# Recognition of a Methionine-Rich Helical Surface by a Helical Minibinder

The target is a bacterial DUF4253 domain-containing protein, and the sequence shown may be one domain of it. The binder is a minibinder of 69 residues. Every structure and every outcome below was computed; no binding was measured.

Target sequence: MINLEVIKHYQTNGINCDVTTKDVINKLQDWDRRFGVTISDVEHDQVTVYFQTLPDNLQELAIEIYDFCPDVIDQGYGCMDDMLSMMSESSQEINEEIRALLEGVDMDNPDFGLQILANVLKIEQKVSLWWD

Starting binder sequence: MMTRAELRKISEEELAASPGWEITPINFNIIVSTLQHLQEKDTEGKANEKWLRRMFRHFLKYLGTPKPQ

## The site

Much of the target's contact surface was helical. Met80, Met83, Met86 and Met87 gave it a broad apolar face, with Cys79, Ile98 and Leu101 nearby. Around this face lay polar and charged groups: Gln75, Asp82, Ser90, Gln92 and Glu124, with Asp45 and Asp132 in loops. Tyr77 and Trp130 added aromatic surface.

The binder met the site with two helices. From helix 2, Ile30 lay against the methionines while His37 and Lys41 engaged Asp82. From helix 3, Phe59, Tyr62 and Leu63 covered apolar surface, and Lys50, Trp51, Arg54, Met55, His58 and Lys61 met the more polar surroundings. Each trial below was compared with the template, meaning the best design so far.

## Trial 1: Trp51Arg

Binder Trp51, on helix 3, packed against target Gln75 and hydrogen-bonded to it. The replacement exchanged a large aromatic side chain for a long, positively charged one.

Introduced into the starting template, Trp51Arg produced a predicted gain in binding to the target, and it became the new template. Arg51 still lay against Gln75 but also formed a salt bridge with Asp132. That new pairing of opposite charges probably accounts for the gain.

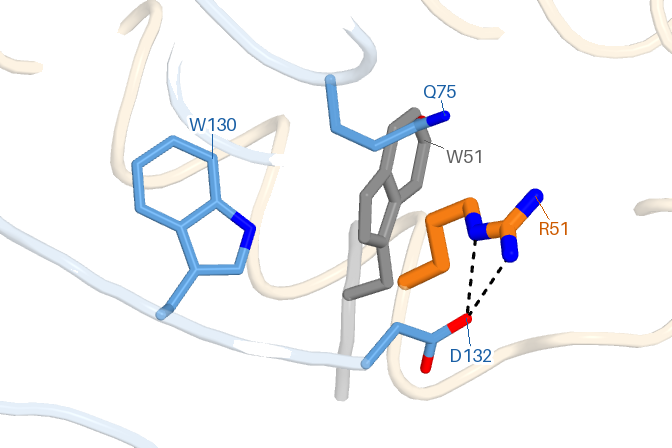
Close-up of Trp51Arg with target residues Gln75, Trp130 and Asp132; the old side chain is gray, the new one orange and the target's residues blue. Throughout, dashed lines are the polar contacts of just the one model drawn; the text goes by what most predictions agree on, which may be fewer bonds.

## Trial 2: Ile30Lys

Binder Ile30, on helix 2, was in contact with target Met86, Met87, Ser90 and Gln92. Lysine put a positive charge at the end of a flexible chain in its place.

My guess, from the prediction, is that Ile30Lys weakens binding severely. The template was kept. The model did not place Lys30 reliably, so its contacts cannot be read. A likely reason for the loss is that a charged group is poorly suited to a surface rich in methionine.

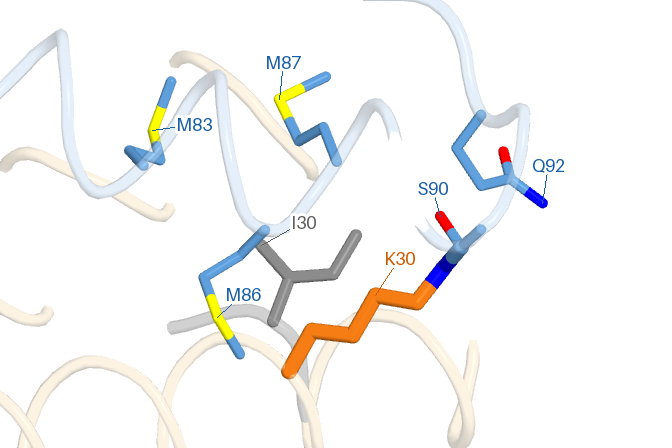
Close-up of Ile30Lys with target residues Met83, Met86, Met87, Ser90 and Gln92.

## Trial 3: His37Tyr/His58Tyr

Two binder histidines were replaced together. His37, on helix 2, hydrogen-bonded to target Asp82 and also touched Met86. His58, on helix 3, lay against Gly76 and Tyr77, its side chain hydrogen-bonded to the backbone of Gly76.

Annotation for His37Tyr/His58Tyr: probably a much worse binder, by prediction. It was set aside. Tyr37 kept its neighbors but lost the hydrogen bond to Asp82, while Tyr58 bonded to the backbone of Tyr77 instead of Gly76. The lost bond to Asp82 may have contributed, but the pair cannot show which replacement did the harm.

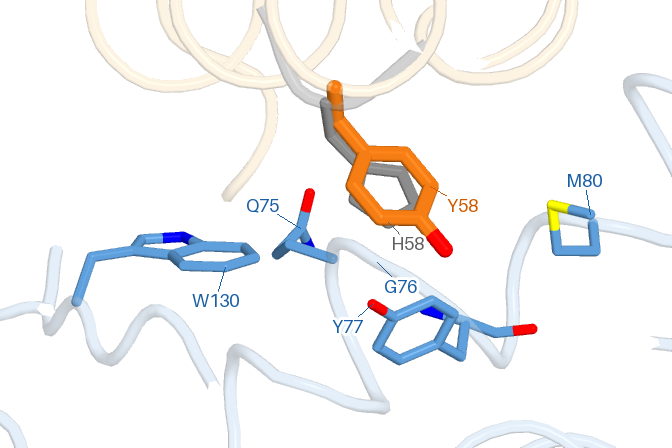
Close-up of His58Tyr, one of the two replacements, with target residues Gln75, Gly76, Tyr77, Met80 and Trp130.

## Trial 4: Tyr62Arg

Binder Tyr62, on helix 3, touched target Tyr77, Met80, Ile98 and Leu101. Its side chain hydrogen-bonded to Tyr77, and its backbone to Asn95. Arginine offered length and charge in place of an aromatic ring.

Introduced into the template, Tyr62Arg produced a predicted loss in binding to the target, so the template did not change. Arg62 kept most of these contacts and gained a salt bridge with Glu124, but it no longer touched Met80, and Lys61 lost its own salt bridge with Glu124. The new charge pair apparently did not make up for the lost aromatic surface.

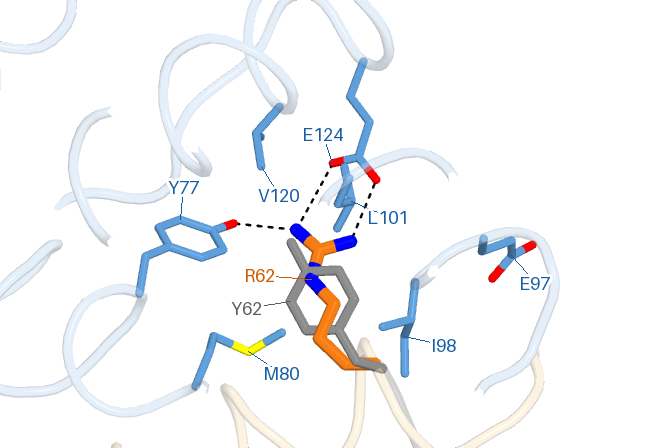
Close-up of Tyr62Arg with target residues Tyr77, Met80, Glu97, Ile98, Leu101, Val120 and Glu124.

## Trial 5: Leu63Glu

Binder Leu63, on helix 3, sat against target Met83 and Met87. Glutamate is of similar length but carries a negative charge.

My guess, on the computed evidence, is that Leu63Glu weakens binding. The template stood. Glu63 remained beside the same two methionines, so the contact list alone does not reveal the problem. The likely cause is the placing of a charge against apolar side chains.

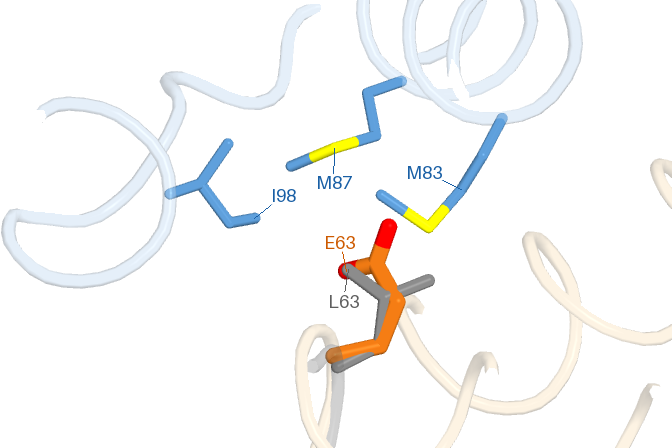
Close-up of Leu63Glu with target residues Met83, Met87 and Ile98.

## Trial 6: Phe59Ile

Binder Phe59, on helix 3, was in contact with target Cys79, Met80 and Met83. Isoleucine kept the position apolar but was smaller and lacked the ring.

Annotation for Phe59Ile: probably a worse binder, according to the prediction. The design was not carried forward. Ile59 reached only Met83. Elsewhere, His58 lost its bond to the backbone of Gly76 and Lys61 its salt bridge with Glu124, while Arg51 gained one with Asp71. The smaller side chain probably covered too little of the surface.

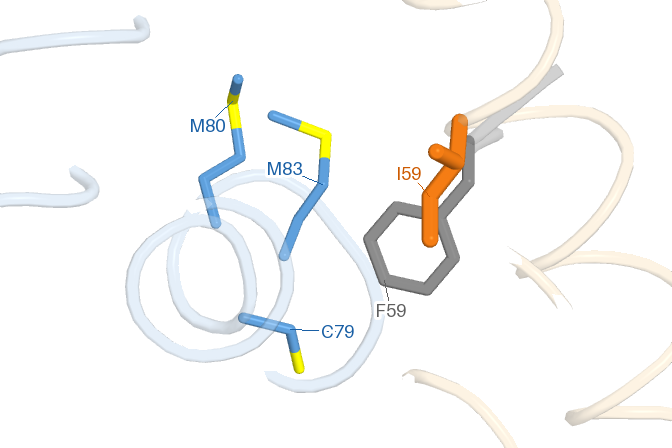
Close-up of Phe59Ile with target residues Cys79, Met80 and Met83.

## Trial 7: Asn48Glu

Binder Asn48, in a loop, made only marginal contact with target Asp132. Glutamate brought a negative charge to this edge of the interface.

Introduced into the template, Asn48Glu produced no net change in predicted binding to the target, and the template was retained. Glu48 held no lasting contact with the target, though Arg54 gained a hydrogen bond to the backbone of Trp131. With so little contact before or after, the position probably had little influence.

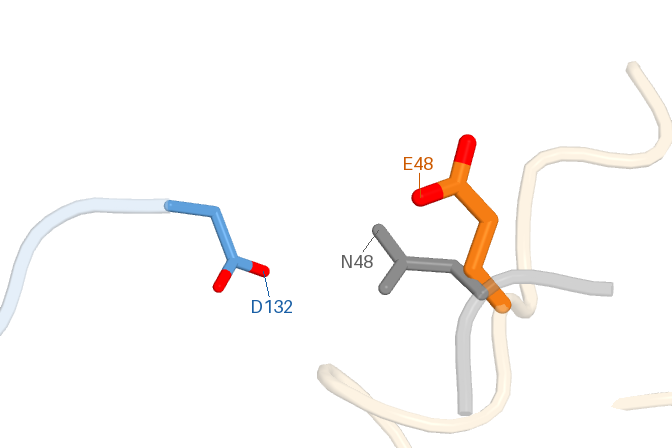
Close-up of Asn48Glu with target residue Asp132.

## Trial 8: Phe59Met

Phe59 was replaced again, this time by methionine, which is flexible and apolar. The template's phenylalanine still touched target Cys79, Met80 and Met83.

My guess, following the model, is that Phe59Met weakens binding. The template remained in place. Met59, like isoleucine before it, kept only Met83; Tyr62 also lost Met80, and His58 its bond to the backbone of Gly76. Apolar character alone was apparently not enough here, and the aromatic ring seems to matter.

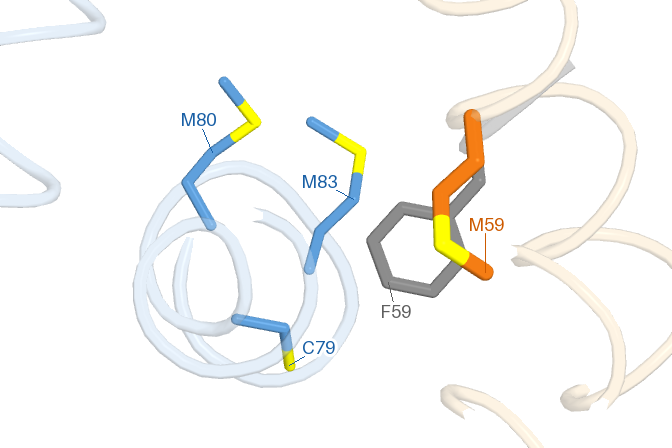
Close-up of Phe59Met with target residues Cys79, Met80 and Met83.

## Trial 9: Lys61Arg

Binder Lys61, on helix 3, formed a salt bridge with target Glu124 but also lay near Lys126, which has the same charge. Arginine preserved the positive charge on a bulkier group.

Annotation for Lys61Arg: probably a neutral change, as predicted. The template was not replaced. Arg61 gave up the salt bridge and only grazed Glu97. That this cost nothing suggests the bond to Glu124 was worth little, perhaps because Lys126 offset it.

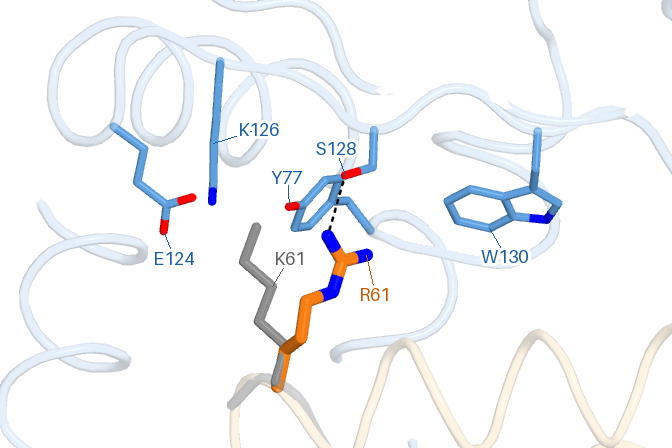
Close-up of Lys61Arg with target residues Tyr77, Glu124, Lys126, Ser128 and Trp130.

## Trial 10: Met55Gln

Binder Met55, on helix 3, lay against target Gln75 and Cys79. Glutamine is of similar size but can form hydrogen bonds.

Introduced into the template, Met55Gln produced a predicted gain in binding to the target, and the design became the new template. Gln55 left Cys79 but hydrogen-bonded to both the side chain and the backbone of Gln75. Arg57 also gained a hydrogen bond to Gln46. The likely reason is the match between a polar side chain and a polar partner.

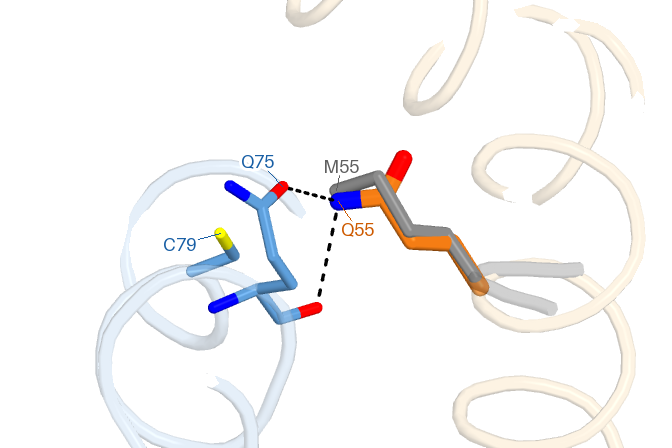
Close-up of Met55Gln with target residues Gln75 and Cys79.

## Trial 11: Tyr62Thr

Tyr62 was replaced a second time. In the template it still touched target Tyr77, Met80, Ile98 and Leu101, with hydrogen bonds to Tyr77 and, through its backbone, to Asn95. Threonine is much smaller.

My guess, again from the prediction, is that Tyr62Thr weakens binding. The template was unchanged. Thr62 touched Met80, Met83 and Ile98 but lost Tyr77, Leu101 and both hydrogen bonds. As with arginine, the loss of the large aromatic side chain is the probable reason.

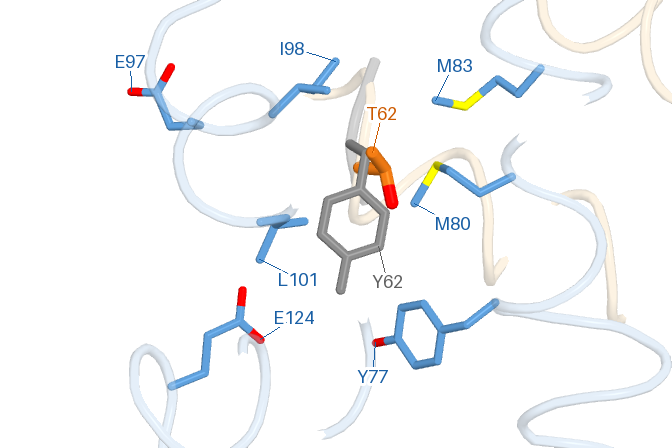
Close-up of Tyr62Thr with target residues Tyr77, Met80, Met83, Glu97, Ile98, Leu101 and Glu124.

## Trial 12: His58Val/Phe59Gln

Two neighbors on helix 3 were replaced together. His58 hydrogen-bonded to the backbone of target Gly76 and touched Tyr77; Phe59 now lay against Met80 and Met83.

Annotation for His58Val/Phe59Gln: probably a much worse binder, by computation. The template was kept. Val58 touched only Trp130, and Gln59 only Met83. Lys50 and Arg54 gained salt bridges with Asp132, yet these did not rescue the design. The lost aromatic surface at position 59 probably contributed, though the two effects cannot be separated.

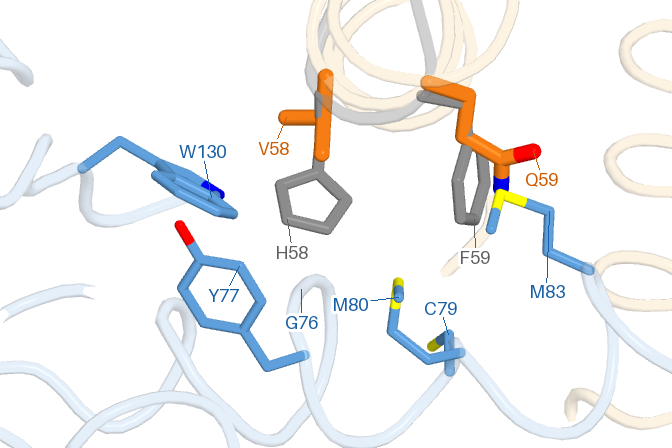
Close-up of His58Val and Phe59Gln with target residues Gly76, Tyr77, Cys79, Met80, Met83 and Trp130.

## Trial 13: Lys50Arg

Binder Lys50, at helix 3, formed a salt bridge with target Asp45. Arginine kept the charge.

Introduced into the template, Lys50Arg produced no net change in predicted binding to the target, and the template stood. Arg50 maintained the salt bridge and added a hydrogen bond to His44. The preserved charge pairing probably explains the even result.

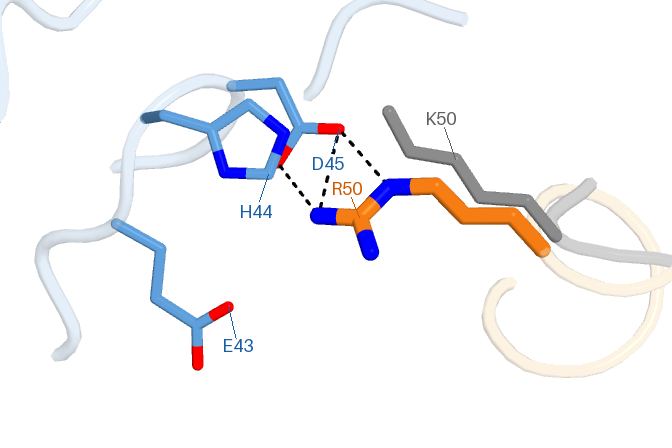
Close-up of Lys50Arg with target residues Glu43, His44 and Asp45.

## Trial 14: Arg57His

Binder Arg57, on helix 3, had a single contact, a hydrogen bond to target Gln46. Histidine is shorter.

My guess, from the modelled complex, is that Arg57His leaves binding unchanged. The template was not replaced. His57 had no lasting contact with the target, so the bond to Gln46 was probably worth little.

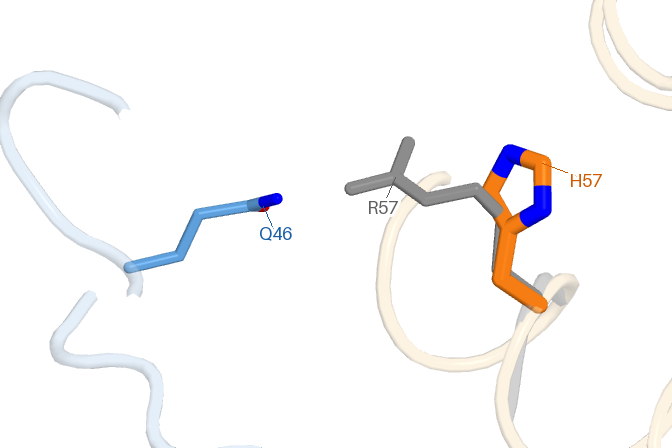
Close-up of Arg57His with target residue Gln46.

## Trial 15: Leu63Phe

Leu63, in contact with target Met83 and Met87, was replaced by phenylalanine, which is apolar like leucine but larger.

Annotation for Leu63Phe: probably a worse binder, as predicted. It was not carried forward. Phe63 touched more of the target, adding Met80, Leu84 and Ile98, while Ser33 lost Met86 and His58 its bond to the backbone of Gly76. The added contacts do not explain the loss; phenylalanine may simply have been too large for this position.

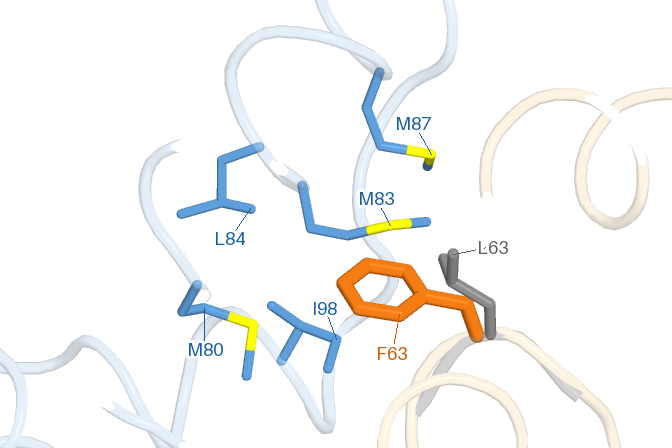
Close-up of Leu63Phe with target residues Met80, Met83, Leu84, Met87 and Ile98.

## Trial 16: Ile30Met/Lys41Arg

Two helix 2 residues were replaced together. Ile30 touched target Met86, Met87, Ser90 and Gln92, and Lys41 formed a salt bridge with Asp82. Both replacements were conservative in character.

Introduced into the template, Ile30Met/Lys41Arg produced a large predicted loss in binding to the target, and the template was retained. Met30 lost only Ser90, and Arg41 kept its salt bridge. The contacts do not account for so large a loss, nor can it be assigned to either residue.

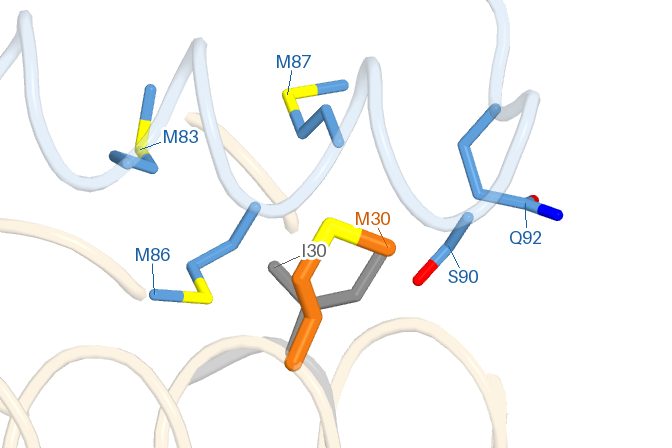
Close-up of Ile30Met, one of the two replacements, with target residues Met83, Met86, Met87, Ser90 and Gln92.

## Trial 17: Gln55Lys

Gln55, which hydrogen-bonded to the side chain and backbone of target Gln75, was replaced by lysine, longer and positively charged.

My guess, as modelled, is that Gln55Lys weakens binding. The template remained. Lys55 kept its bond to the side chain of Gln75 but lost the one to the backbone, which is a plausible cause. Arg57 also lost its bond to Gln46, but Arg57His had shed that bond without penalty.

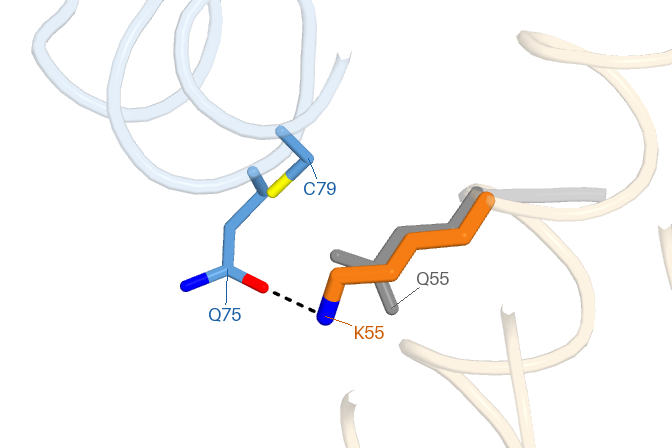
Close-up of Gln55Lys with target residues Gln75 and Cys79.

## Trial 18: Thr34Leu/His58Phe

One residue on each helix was replaced. Thr34, on helix 2, touched target Asp82 and Met83. His58 lay against Gly76 and Tyr77, with its side chain bonded to the backbone of Gly76.

Annotation for Thr34Leu/His58Phe: probably a better binder, by prediction. It became the template. Leu34 added Met86, and Phe58 gave up its hydrogen bond but added Trp130. Greater apolar contact is the likely reason, although the two contributions were not separated.

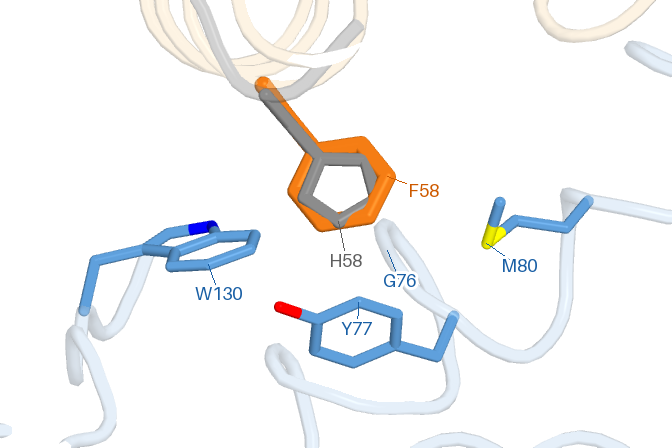
Close-up of His58Phe, one of the two replacements, with target residues Gly76, Tyr77, Met80 and Trp130.

## The final design

The best design carried Thr34Leu, Trp51Arg, Met55Gln and His58Phe, and was predicted to be far better than the start.

Final binder sequence: MMTRAELRKISEEELAASPGWEITPINFNIIVSLLQHLQEKDTEGKANEKRLRRQFRFFLKYLGTPKPQ

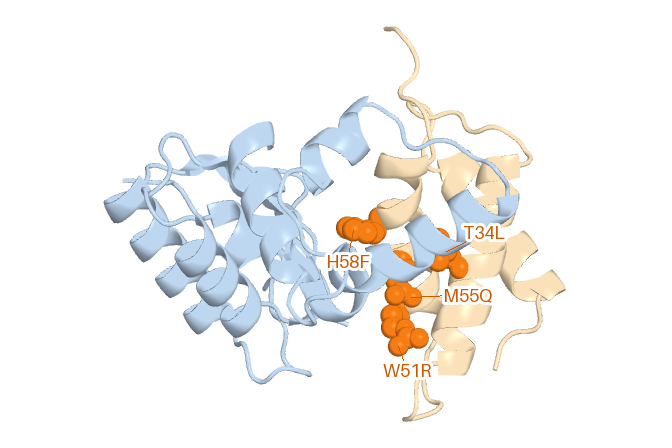
The whole final complex, with the target pale blue, the binder pale orange and the side chains that differ from the start shown as orange spheres.

## What this target wants from a binder

The predictions favor apolar side chains of particular shapes over the methionine face. Position 59 favors phenylalanine: isoleucine and methionine both lost ground, as did glutamine in a pair. Position 62 favors tyrosine over arginine or threonine. Position 63 favors leucine, with both a charge and a larger ring disfavored. Position 30 is best left as isoleucine; lysine was strongly disfavored, and methionine failed only alongside Lys41Arg, so its own effect is unknown.

Around that face, the predictions favor matching the target's polarity. Arginine at 51 suits Asp132, and a positive charge at 50 suits Asp45, whether from lysine or arginine. Position 55, facing Gln75, favors neutral, polar glutamine over methionine or lysine. Leucine at 34 and phenylalanine at 58 did well together, but neither was tested alone. Tyrosine and valine at 58 appeared only in pairs that failed, so they are doubtful rather than excluded. Histidine at 37, bonded to Asp82, is likewise best kept, with the same caution.

Positions 48, 57 and 61 tolerated their replacements and seem poor places to seek large gains. Above all, the predictions advise against putting charge on the methionine face, trimming its aromatic partners, or judging a replacement by its number of contacts alone.